Substitutions in a minibinder against an L,D-transpeptidase domain

The target is an L,D-TPase catalytic domain-containing protein from Solirubrobacterales.

Target sequence: MKPAVTYATLQRRYSTVLTVSKSEFKLRVFKRLKFSKSYGVAVGQPAYPTPSGRFAIQNKQVNPTWSVPNSPWAGELAGTTVQGGTAANPLKARWMGIVNGVGIHGTGEEYSIGSRASHGCIRMRVADVIDLYPRVPVGTTVLIR

Starting binder sequence: ESEEIREIKSMMKHVRILIKKAEEKVKKEPGSKRKRRRLRNLRDMLLLLDYMLTFAKIEWKKANQ

All structures and binding effects here are computed and would need confirming by experiment.

Hypothetically, would p.Leu48Trp make this binder worse or better at binding the target?

Result: Far worse, by prediction. Leu48, on the binder's second helix, rests against the target's Val17, Phe30 and Leu33. With tryptophan, no reliable binding arrangement emerges, suggesting that this hydrophobic site lacks room for the double ring.

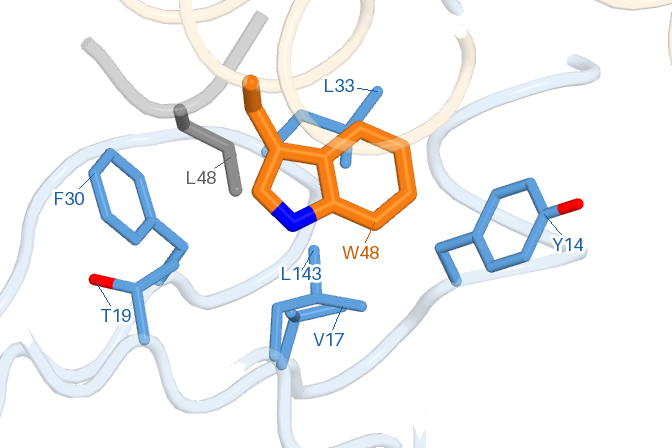
Close-up of p.Leu48Trp, with the old side chain gray, the new one orange, and target residues including Val17, Phe30 and Leu33 blue. Only one of the repeated predictions is pictured each time, with dashes for its possible hydrogen bonds; the text counts only contacts that most of the models share.

Is p.Glu4Tyr with p.Phe55Gln an upgrade?

Result: No, a predicted downgrade. On the binder's first helix, position 4 loses its hydrogen bond to target Tyr14. On the second, Gln55 still meets target Gly53 and Arg54 but leaves Leu143, Ile144 and Arg145, which the ring covered. Either loss could be responsible.

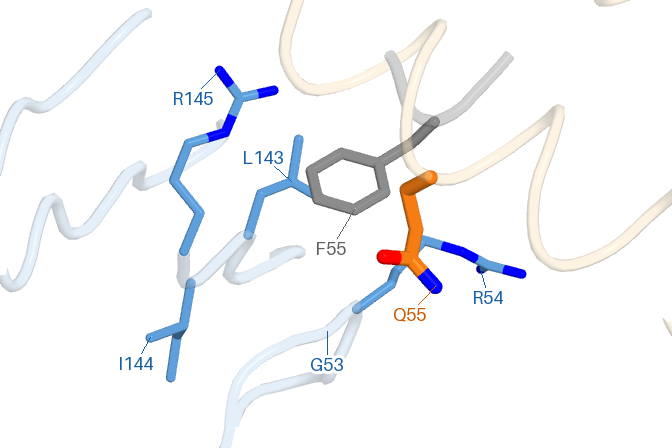
Close-up of p.Phe55Gln with target Gly53, Arg54, Leu143, Ile144 and Arg145.

Should the candidate with p.Thr54Gln and p.Phe55Tyr be considered a downgrade from the best design so far?

Result: No, a predicted upgrade, and both substitutions carry forward. Gln54 hydrogen-bonds to target Arg145, as threonine did. Tyr55 keeps an aromatic ring and adds hydrogen bonds to the target backbone at Gly53 and Ile144. Its hydroxyl plausibly helps, though neither substitution is tested alone.

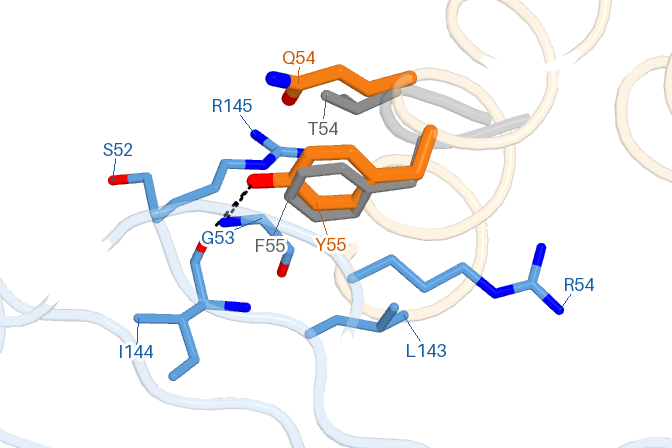
Close-up of p.Thr54Gln and p.Phe55Tyr with target Gly53, Ile144 and Arg145.

If we swap in p.Glu4Leu, does the binder hold onto the target any differently?

Result: Yes, it is predicted to lose some hold. Glu4 forms a salt bridge with target Arg13 and a hydrogen bond to Tyr14. Leucine can make neither and only grazes the target, which probably explains the decline.

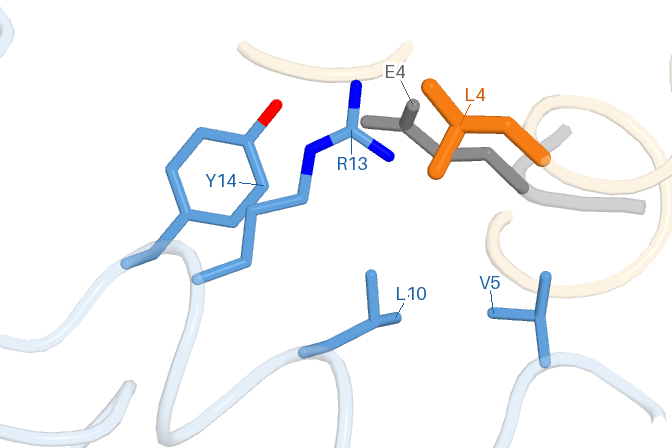
Close-up of p.Glu4Leu with target Leu10, Arg13 and Tyr14.

Is p.Asp44Leu bad news for binding?

Result: No, good news: predicted binding rises, and Leu44 stays. This second-helix position lies against the target's Arg28, Phe30 and Phe35. Leucine gives up aspartate's salt bridge to Arg28 but still touches all three. Two aromatic rings likely make better neighbors for a hydrocarbon than for a charge.

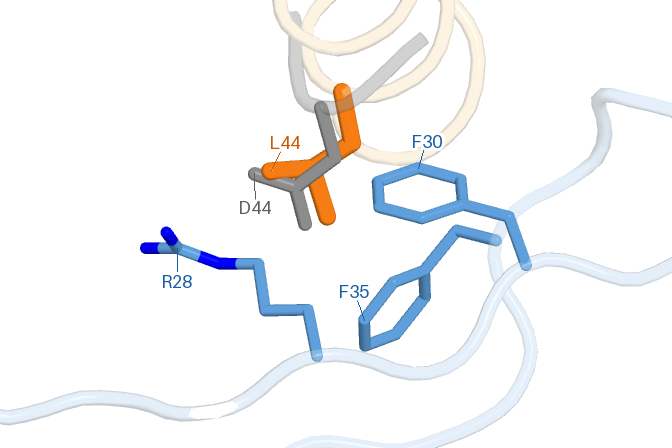
Close-up of p.Asp44Leu with target Arg28, Phe30 and Phe35.

Is it correct to say that p.Met45Arg outperforms the best design so far?

Result: Incorrect; predicted performance is on par, so Met45 remains. Methionine leans on target Tyr7, whereas arginine hydrogen-bonds to Tyr7 and the backbone of Leu33. New hydrogen bonds need not bring a gain, perhaps because polar groups must first shed water.

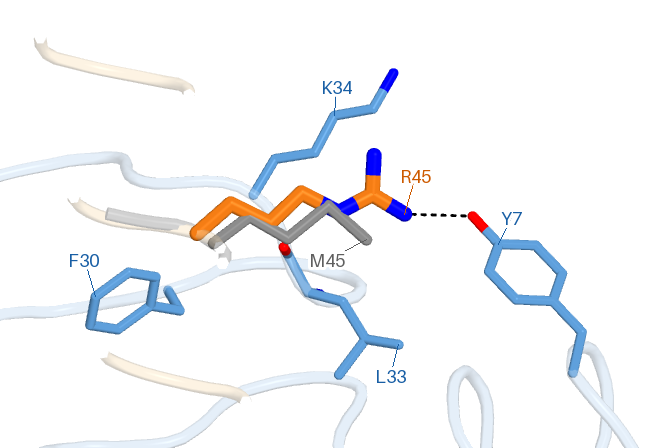
Close-up of p.Met45Arg with target Tyr7 and Leu33.

Would p.Glu3Lys with p.Glu4Leu make binding worse or better?

Result: Neither, in the prediction, and the pair is set aside. Lys3 loses glutamate's contact with target Val5, while Leu4 touches target Arg13 without the former polar bonds. The contacts do not explain why leucine is tolerated here when it hurt alone in an earlier design.

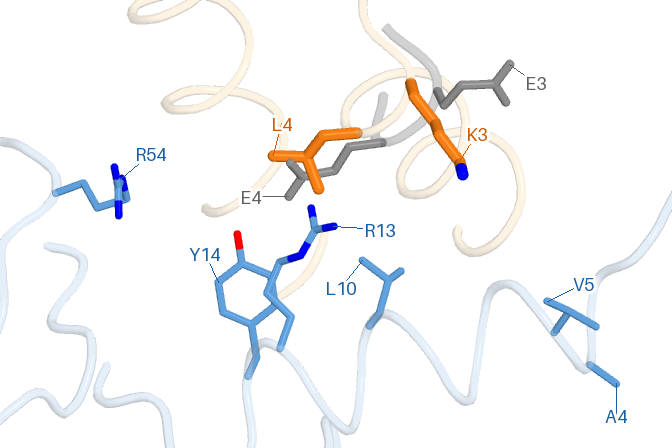
Close-up of p.Glu3Lys and p.Glu4Leu with target Val5, Arg13 and Tyr14.

Is p.Met11Val with p.His14Phe an upgrade?

Result: Yes, a predicted upgrade, and both are kept. On the first helix, Val11 retains methionine's contacts with target Tyr7 and Leu10 and trades Leu33 for Thr6. Phe14 reaches target Pro3, where histidine had no lasting contact, and binder Ile8 now meets target Leu10. The two helices may fit together more snugly, but the credit belongs to the pair.

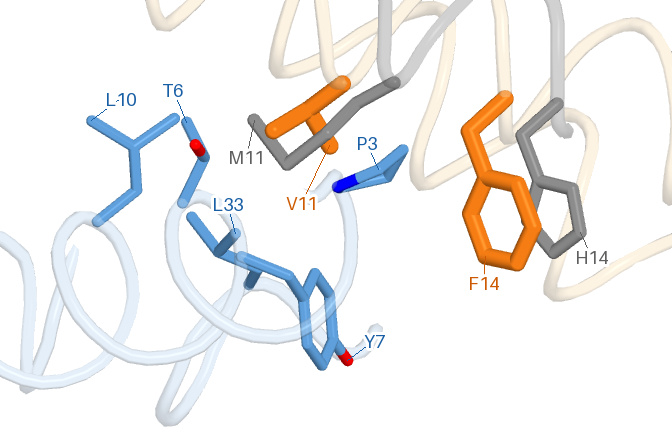
Close-up of p.Met11Val and p.His14Phe with target Pro3, Thr6, Tyr7 and Leu10.

Should p.Leu44Val with p.Tyr55Gln count as a downgrade?

Result: Yes, a large predicted downgrade. The shorter Val44 no longer reaches target Arg28. Gln55 loses tyrosine's backbone hydrogen bonds and its contacts with target Leu143, Ile144 and Arg145. Binder Asp50, Tyr51 and Gln54 also lose hydrogen bonds, suggesting that this whole end of the helix loosens.

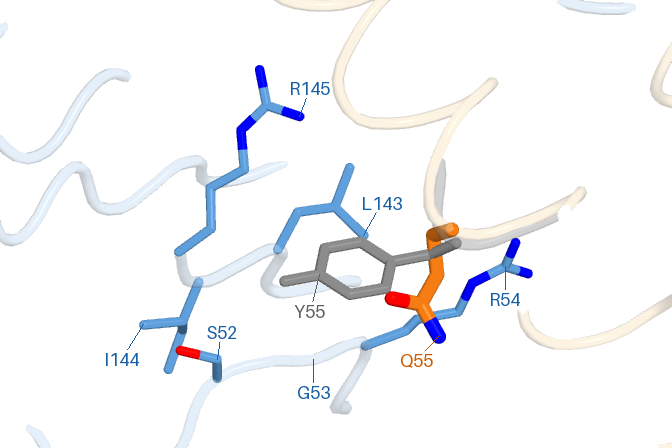
Close-up of p.Tyr55Gln with target Gly53, Leu143, Ile144 and Arg145.

If we swap in p.Leu48Trp and p.Met52Ile, does the binder's hold change?

Result: Yes, the predicted hold is much weaker. Trp48 adds target Tyr14, Thr19 and Leu143 to leucine's contacts, while Ile52 trades target Leu33 for Leu143. However, binder Leu44 leaves target Phe35, and binder Met45 leaves target Tyr7. Since tryptophan also fared badly alone, its bulk probably displaces the helix despite touching more residues.

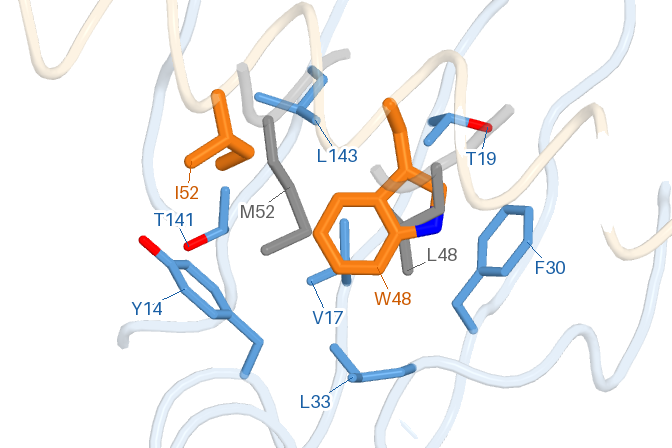
Close-up of p.Leu48Trp and p.Met52Ile with target Tyr14, Val17, Phe30, Leu33 and Leu143.

Is p.Leu44Val with p.Met45Glu bad news for binding?

Result: Yes, predicted binding suffers. Val44 again falls short of target Arg28. Glu45 leaves target Tyr7 and Leu33 for Phe30, Lys34 and Phe35, hydrogen-bonding to the Phe35 backbone. Either the shorter side chain or a charge near aromatic rings could be costly.

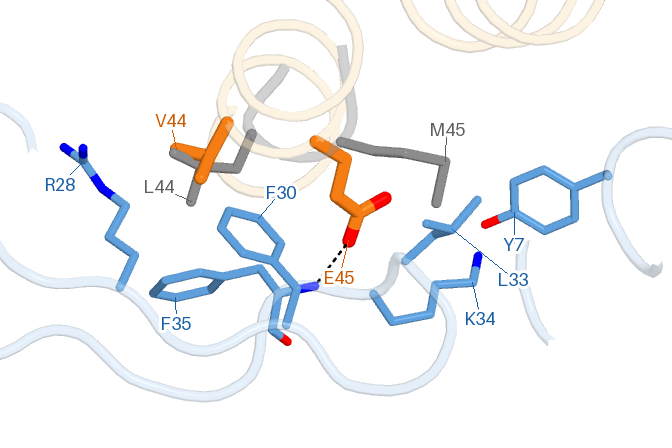
Close-up of p.Leu44Val and p.Met45Glu with target Tyr7, Arg28, Phe30 and Phe35.

Does the candidate with p.Ile8Val and p.Leu49Tyr outperform the best design so far?

Result: No, it is predicted to underperform. Val8 keeps isoleucine's contact with target Leu10. On the second helix, Leu49 only brushes that residue, whereas Tyr49 lies against target Tyr7 and Leu33. Binder Val11 loses target Leu10, so the ring may disturb nearby packing, though its effect is not isolated.

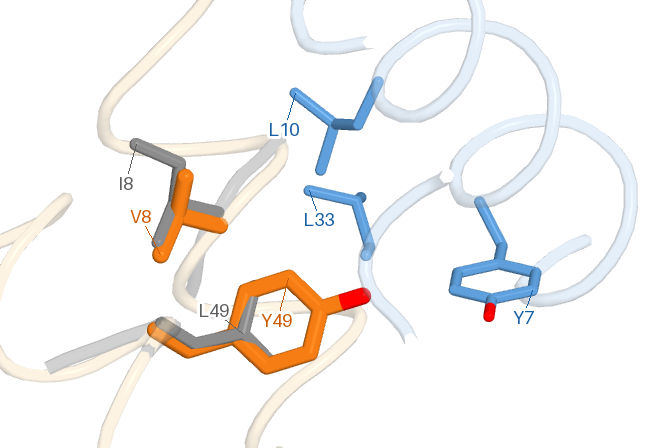
Close-up of p.Ile8Val and p.Leu49Tyr with target Tyr7, Leu10 and Leu33.

Would p.Leu49Phe make binding worse or better?

Result: Neither, by prediction, so Leu49 stays. Phenylalanine settles against target Leu10 and Leu33, adding contact without benefit. A ring evidently fits, so size alone is unlikely to explain the tyrosine candidate's decline.

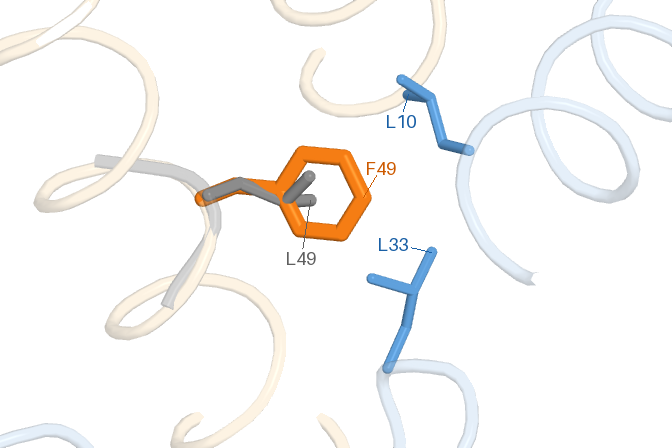
Close-up of p.Leu49Phe with target Leu10 and Leu33.

Is p.Ile8Asp with p.Phe14Leu an upgrade?

Result: No, more of a predicted sidegrade, and it is not adopted. Asp8 nearly loses touch with target Leu10, while Leu14 meets target Pro3 as phenylalanine did. This suggests that position 8 contributes little and position 14 need not be aromatic.

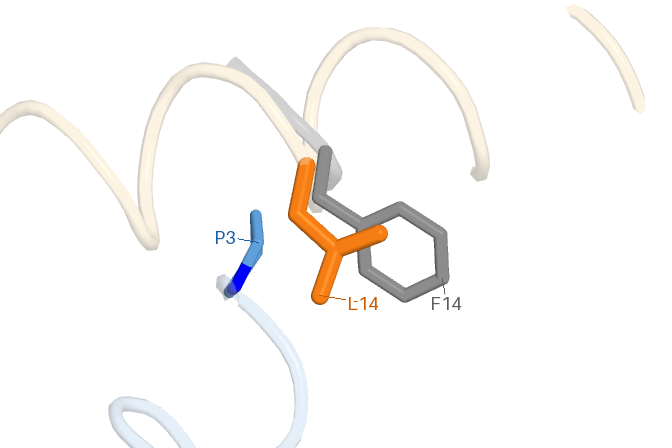
Close-up of p.Phe14Leu with target Pro3.

Should p.Glu4Ile with p.Glu7Gln be considered a downgrade?

Result: No, essentially a lateral move in the prediction, and the glutamates remain. Both salt bridges to target Arg13 vanish, along with the hydrogen bond to Tyr14. Instead, Ile4 rests on target Arg13, and Gln7 touches target Thr6 and Leu10. The new packing may offset the lost bonds.

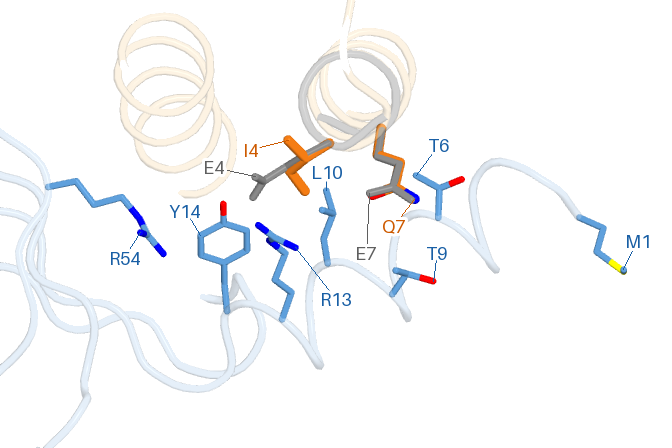
Close-up of p.Glu4Ile and p.Glu7Gln with target Thr6, Leu10, Arg13 and Tyr14.

If we swap in p.Met45Gln, does the binder hold on any differently?

Result: Not really; the predicted hold is about the same, and Met45 stays. Glutamine keeps methionine's contacts with target Tyr7 and Leu33 and, like arginine, hydrogen-bonds to both. Again, polar bonds bring no clear advantage here.

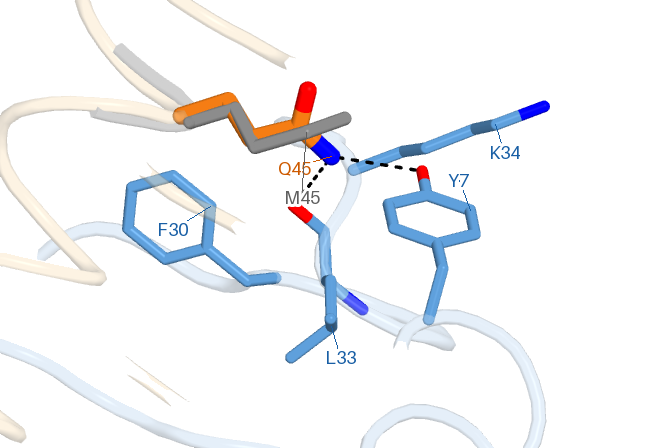
Close-up of p.Met45Gln with target Tyr7 and Leu33.

The best design overall carries p.Met11Val, p.His14Phe, p.Asp44Leu, p.Thr54Gln and p.Phe55Tyr. It is predicted to bind far better than the starting design, with a confidently modelled interface.

Final binder sequence: ESEEIREIKSVMKFVRILIKKAEEKVKKEPGSKRKRRRLRNLRLMLLLLDYMLQYAKIEWKKANQ

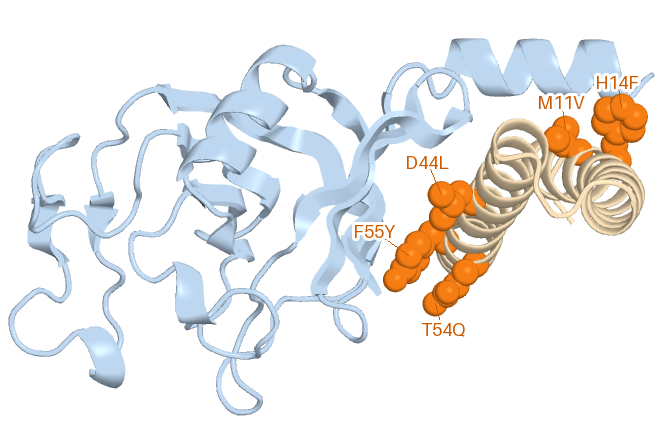
The final complex, with the target pale blue, the binder pale orange, and side chains that differ from the start as orange spheres.

What does this target want from a binder? On the second helix, the predictions favor leucine at 44 against target Phe30 and Phe35, leucine at 48 against target Val17, Phe30 and Leu33, and tyrosine at 55, whose ring and hydroxyl suit the target surface around Gly53 and Ile144. Binder Asp50, Tyr51 and Gln54 engage target Arg145, and binder Met52 covers target Tyr14 and Leu33, although none is varied alone.

On the first helix, the predictions favor hydrophobic side chains at 11 and 14, facing target Pro3, Tyr7 and Leu10. Glutamate at 4 is a reasonable choice, though replaceable in some combinations. Elsewhere, position 45 accepts methionine, arginine or glutamine, and position 49 accepts leucine or phenylalanine.

Above all, the predictions argue against tryptophan at 48. Glutamine at 55 and valine at 44 also appear only in poorer candidates, though always alongside another substitution. Throughout, side chains that suit their site fare better in the predictions than those that merely add contacts.